User: A phenylalanine lies on the sheet of dynein light chain Tctex-type 3, facing a 73-residue minibinder. How do the two proteins meet?

Target: MEEYHRHCDEVGFNADEAHNIVKECIDGVLGGEDYNQNNINQWTASIVEQSLTHLVKLGKAYKYIVTCAVVQRSAYGFHTASSCFWDTTSDGTCTVRWENRTMNCIVNVFAIAIVL

Starting binder: RERRERRTLNIPGDGPGGGEPTHVNIVVLAIDALNEERAEYREIDVYANGPISEAEIQAIQLEAVAEALEALQ

In silico complex, binder last:
């Protein structure tokens, strides 16, 4: 059984666009910072709020759900090459994984079309 | 509407590791782009007795997404 329409249904929610928006927000909040447990609540909230603000400005009729977690990086190594990859899906979702030397950040975006 | 939760995880293995207990803050915000007054804000503070995996974080995030989606209908 073969899939014949790999690229035909990207109208509406653009996962690449959402990924770039979220990455820019994470960079703006966490760029140049080291893990600090006193700040992670504020950082997490800022990333979510800024991401949603930019997503809403796209002017599309969606409900958006954005999640963000910031966590201290584990003692298991850091894999820069494998950690910088972005993830897209066909159901109006986007997962952004970000990391630096001391932190991991995981953002999920879910976009649900509003039926008018 | 804002909601805050505290969750404690008992990570399997040899009790507390050599490292500190882990705190992860997870924020979920769900909004209707056509009617921004309909917003659901949830914050989950997770405290674990050791290192928390990405898979566990994702599971908690997805659980919170399902709850927020139900609230938005």
């Amino acid at each position: 059984m073969e899939e014949y329409h790999r690229h035909c249904d990207e109208v509406g929610f653009n996962a690449d666009e959402a990924h770039n928006i979220v990455k820019e927000c994470i960079d703006g909040v966490l760029g140049g910072e080291d893990y600090n447990q006193n700040n992670i609540n504020q950082w997490t909230a800022s990333i979510v709020e800024q991401s949603l603000t930019h997503l809403v400005k796209l002017g599309k009729a969606y409900k958006y759900i954005v999640t963000c977690a910031v966590v201290q990086r584990s003692a298991y190594g850091f894999h820069t090459a494998s950690s910088c990859f972005w993830d897209t899906t066909s159901d109006g979702t986007c997962t952004v994984r970000w990391e630096n030397r001391t932190m991991n950040c995981i953002v999920n975006v879910f976009a649900i079309a509003i039926v008018l | 509407r804002e909601r805050r939760e505290r969750r404690t995880l008992n990570i399997p293995g040899d009790g507390p590791g050599g490292g500190e207990p882990t705190h992860v803050n997870i924020v979920v915000l769900a909004i209707d782009a056509l009617n921004e007054e309909r917003a659901e804000y949830r914050e989950i503070d997770v405290y674990a007795n050791g290192p928390i995996s990405e898979a566990e974080i994702q599971a908690i995030q997805l659980e919170a997404v399902a709850e927020a989606l139900e609230a938005l209908q």

Reply: That is target Phe110, which, with nearby Ile65 and Ile112, supports the binder's helix. The binder strand from His23 to Asp32 pairs with a target strand through backbone hydrogen bonds and rests side chains against a target helix. All structures and outcomes here are computed, with no measured affinities behind them.

User: What does V24A do?

Reply: Predicted affinity increases, making this the baseline, the best design so far, on which the next swap is made. Alanine touches target Val71 as valine does, while neighboring binder His23 gains hydrogen bonds to target Tyr35 and Gln72. A smaller side chain may let this end of the strand settle closer.

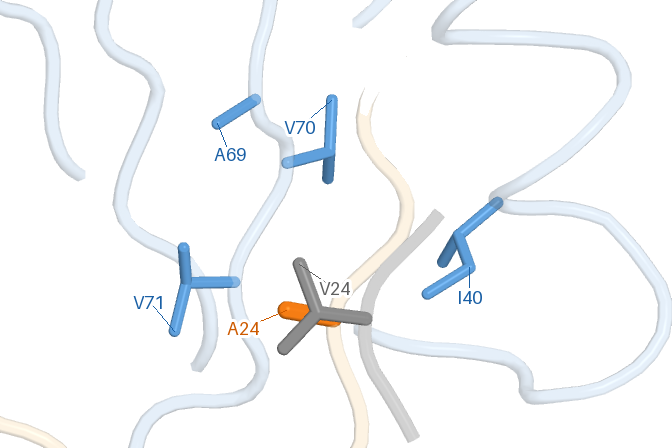
V24A, with the old side chain gray, the new one orange, and target Ile40, Ala69, Val70 and Val71 blue. Throughout, dashed lines are the polar contacts of just the one model drawn; the text goes by what most predictions agree on, which may be fewer bonds.

User: And P21V, A24Y, A33L and E36R together?

Reply: The combination underperforms in silico and is dropped. Binder position 21 still only grazes target Gln72, and Tyr24 still meets target Val71. In the loop after the strand, Leu33 loses the backbone bond to target Tyr62, and Arg36 leaves target Val56. Hydrogen bonds to target Gln72 and Thr67 also disappear, but no single swap can be blamed.

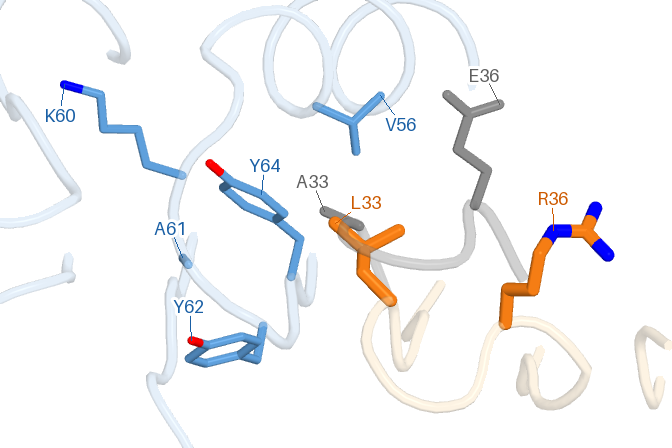
A33L and E36R, with target Val56, Lys60, Tyr62 and Tyr64.

User: How does H23V fare?

Reply: It is a far poorer predicted binder, so histidine stays. Binder His23 lies against target Ile40 and hydrogen-bonds to Tyr35 and Gln72. With valine, the binder cannot be placed reliably, so a need for a larger or more polar side chain is only an inference.

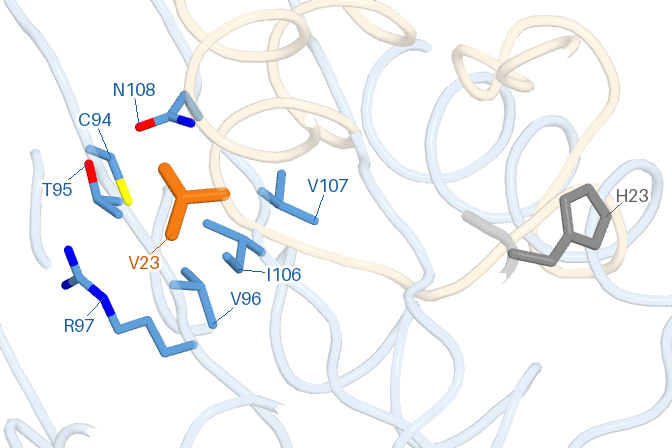
H23V, laid onto the earlier design's pose, with target Thr95, Arg97, Ile106 and Asn108.

User: What about I31M, farther along the strand?

Reply: Predicted affinity is about the same, and the baseline stands. Binder Ile31 touches target Leu52, Val56 and Tyr64. Methionine keeps just the Leu52 contact and the backbone bond to Tyr64, which may be enough here.

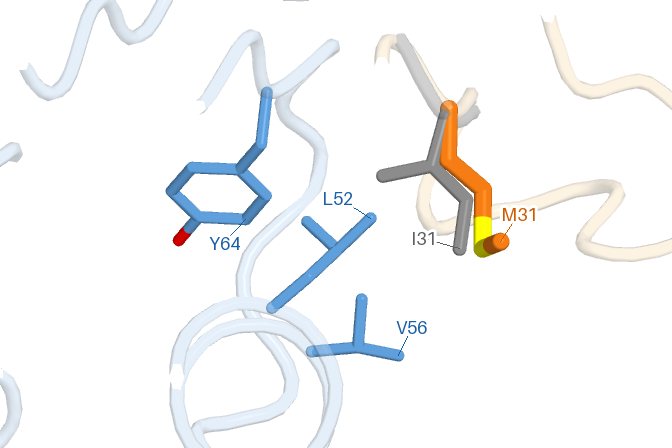
I31M, with target Leu52, Val56 and Tyr64.

User: And E54S, in the binder's helix?

Reply: It performs comparably in silico and is not kept. Binder Glu54 forms a salt bridge with target Arg97 and touches Ile106, whereas serine hardly reaches either. The bridge may add little, as is common for charge pairs competing with water.

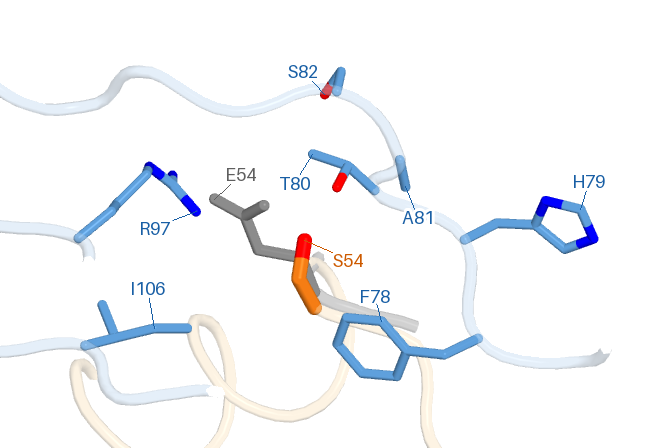
E54S, with target Phe78, Thr80, Arg97 and Ile106.

User: What happens with A24I?

Reply: The swap is predicted to weaken binding, so alanine remains. Isoleucine still meets target Val71, but binder His23 and Asn25 lose touch with target Ile40, and Asn25 loses its hydrogen bond to target Asn41. The extra bulk plausibly displaces its neighbors.

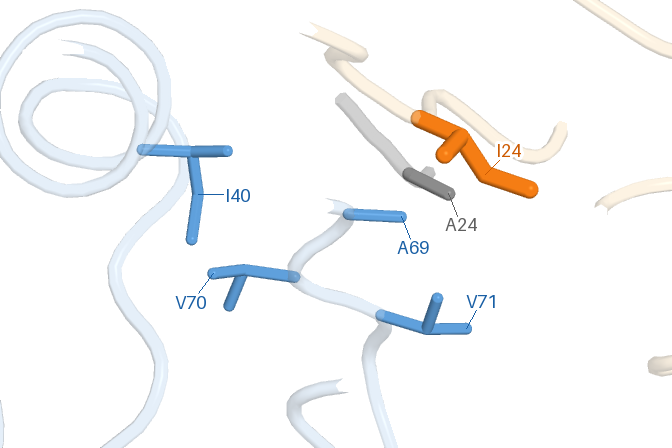
A24I, with target Ile40, Ala69, Val70 and Val71.

User: How does the round with V65A go?

Reply: This variant outperforms the baseline in silico and replaces it. On the binder's helix, valine touches target Ile65, Thr67 and Phe110, while alanine keeps only Phe110. Alanine generally suits helices better than valine, which may help, but the contacts do not explain the gain.

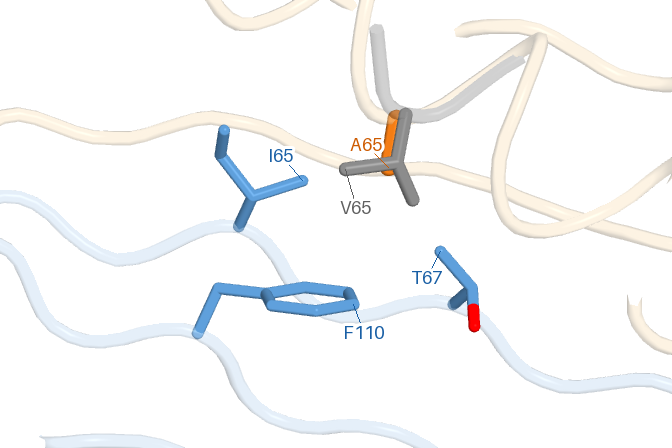
V65A, with target Ile65, Thr67 and Phe110.

User: And E36M?

Reply: Predicted binding holds level, and the swap is not carried forward. Glutamate and methionine both reach from the binder's loop to target Val56, so making that contact more hydrophobic seems to add nothing.

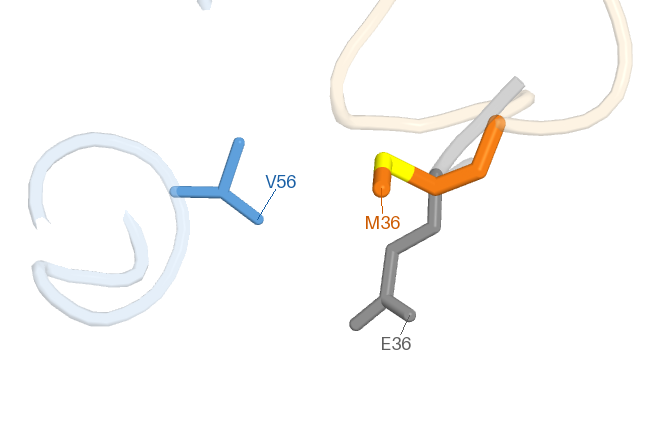
E36M, with target Val56.

User: What does D32E do?

Reply: It is predicted to destabilize the complex severely, so aspartate stays. Binder Asp32, at the strand's end, only brushes target Tyr62, Lys63 and Ile114, and the glutamate variant has no trustworthy docked position. Since charge is preserved, length or local backbone shape may matter; such light contacts do not account for the effect.

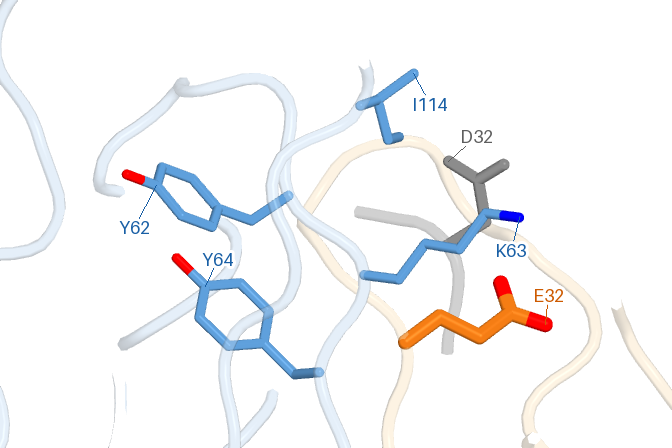
D32E, laid onto the earlier design's pose, with target Tyr62, Lys63, Tyr64 and Ile114.

User: And next door, A33G?

Reply: The prediction is essentially unchanged, and alanine is retained. Glycine keeps the backbone bond to target Tyr62 but gives up packing against Val56 and Tyr64. Binder Leu34 gains a backbone bond to target Lys60, and binder Glu36 a salt bridge to it, perhaps offsetting the loss.

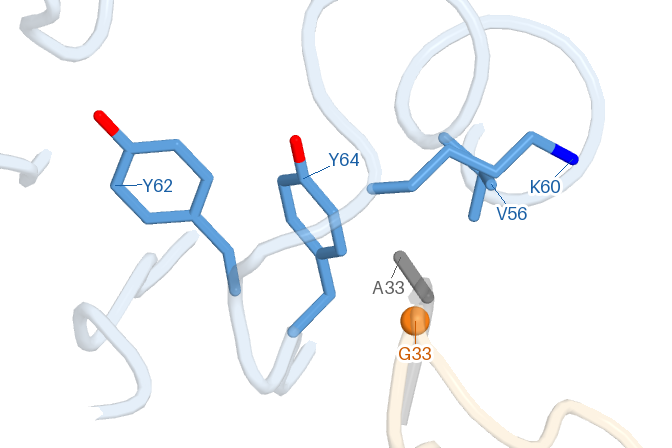
A33G, with target Val56, Lys60, Tyr62 and Tyr64.

User: What about E20L?

Reply: It ties with the baseline in silico and is set aside. Binder Glu20, in a loop, skims target Ser74 and Ala75, and leucine finds no lasting contact, suggesting a peripheral position.

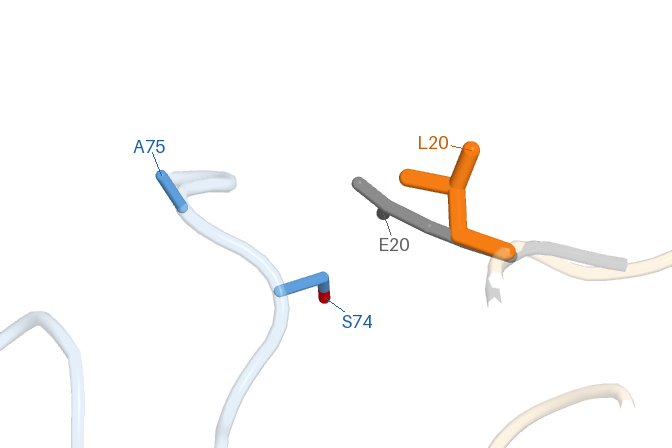
E20L, with target Ser74 and Ala75.

User: How does L29K fare?

Reply: It is predicted to strengthen binding and joins the baseline. In the middle of the binder strand, leucine touches target Val48, Glu49 and Leu52. Lysine lets go of Val48, keeps the others and the backbone bond to target Val66, and adds a salt bridge to Glu49. Its hydrocarbon stem and charged tip appear to suit this mixed patch. Binder Ile57 also gains contact with target Ile106.

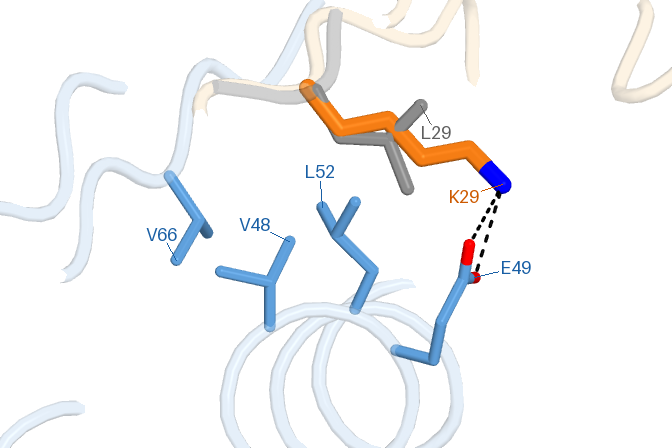
L29K, with target Val48, Glu49, Leu52 and Val66.

User: What of a round combining I31V, E36P, E56R and Q61S?

Reply: The result is a better predicted binder, and all four swaps carry forward. Binder Val31 preserves the contact with target Leu52 and the backbone bond to Tyr64, while binder Pro36 leaves target Val56. On the binder's helix, position 56 has no stable partner before or after, and Ser61 still touches target Thr67 but lacks glutamine's hydrogen bonds. Contacts are mostly lost, so they leave the gain unexplained, and no swap can be credited alone.

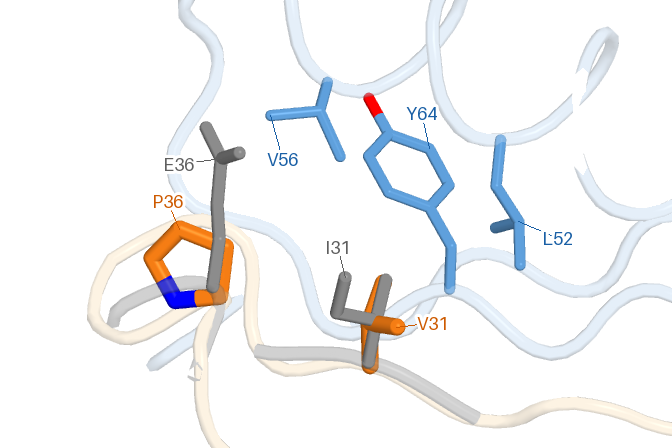
I31V and E36P, with target Leu52, Val56 and Tyr64.

User: And H23Y?

Reply: Predicted affinity scarcely moves, so histidine remains. Tyrosine keeps the packing against target Ile40 and the backbone bonds to Gln72, and adds a hydrogen bond to target Asn41. Given the valine result, this position seems to favor a ring with a polar group.

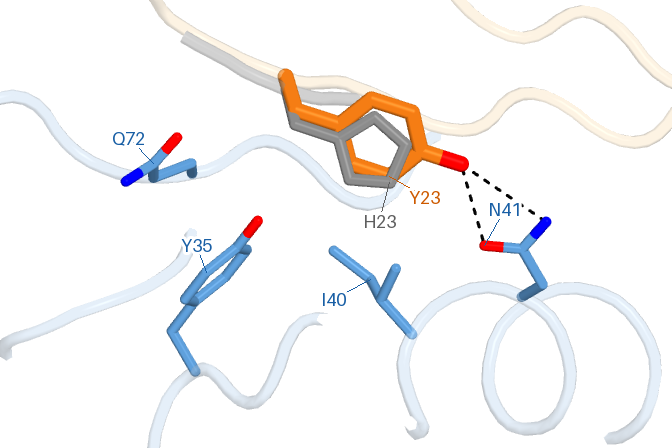
H23Y, with target Tyr35, Ile40, Asn41 and Gln72.

User: What does A24V do on this baseline?

Reply: It comes out about even in silico, and alanine stays. Valine still touches target Val71, but binder Thr22 and His23 lose their hold on target Gln72. This largely mirrors the structural change in the first round, yet alanine's predicted advantage apparently depends on the rest of the design.

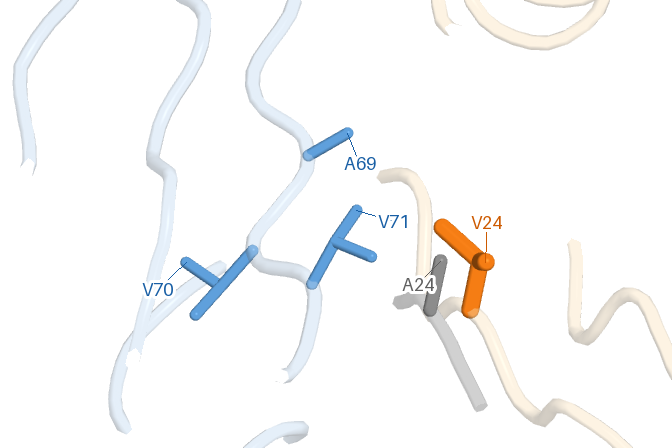
A24V, with target Ala69, Val70 and Val71.

User: How about L69I?

Reply: The complex is predicted to be about as stable, so leucine is kept. From the binder's helix, both side chains cover target Ile65 and Ile112, and isoleucine's added contact with target Lys63 brings no evident benefit.

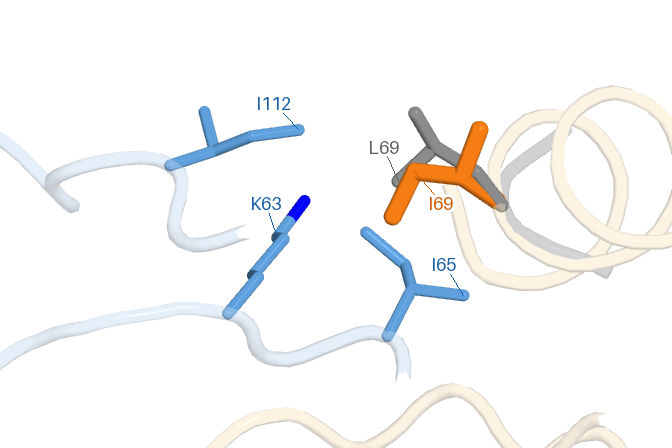
L69I, with target Lys63, Ile65 and Ile112.

User: And A65K?

Reply: Predicted binding is much the same, leaving the baseline in place. Binder Ala65 now only grazes target Ile65, Thr67 and Phe110. Lysine reaches Ile65 and Phe110, presumably with its stem, but makes no salt bridge.

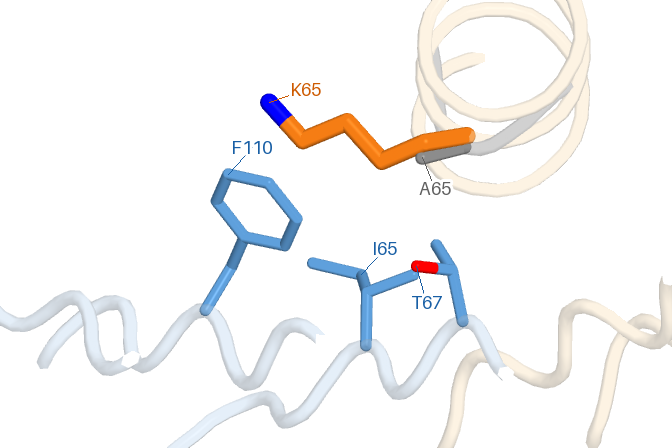
A65K, with target Ile65, Thr67 and Phe110.

User: Which design is best overall?

Reply: The one carrying V24A, L29K, I31V, E36P, E56R, Q61S and V65A. It is a far better predicted binder than the start, with a confidently modelled interface.

Final binder: RERRERRTLNIPGDGPGGGEPTHANIVVKAVDALNPERAEYREIDVYANGPISEARIQAISLEAAAEALEALQ

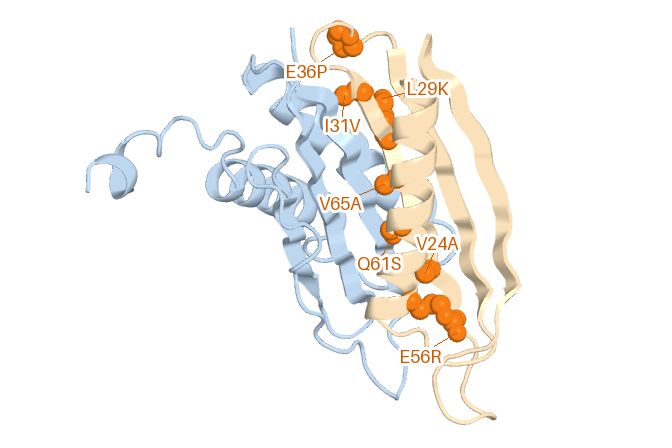
The final complex, with the target pale blue, the binder pale orange, and side chains that differ from the start as orange spheres.

User: What does this target want from a binder?

Reply: The predictions favor a strand, running from binder His23 into the loop at Ala33, that pairs with the target backbone from Gln72 to Tyr62. Along it, they favor histidine or tyrosine at 23, a small residue at 24, lysine at 29 facing target Glu49, a hydrophobic residue at 31 against target Leu52, and aspartate at 32. Binder Asn25 and Val27 also contact the target helix, though neither is varied.

On the binder's helix, Leu62 covers target Phe110, leucine or isoleucine at 69 covers target Ile65 and Ile112, and alanine suffices at 65. Binder positions 20, 36 and 54 tolerate the single swaps tried. The predictions argue against isoleucine at 24 and, most strongly, against valine at 23 and glutamate at 32.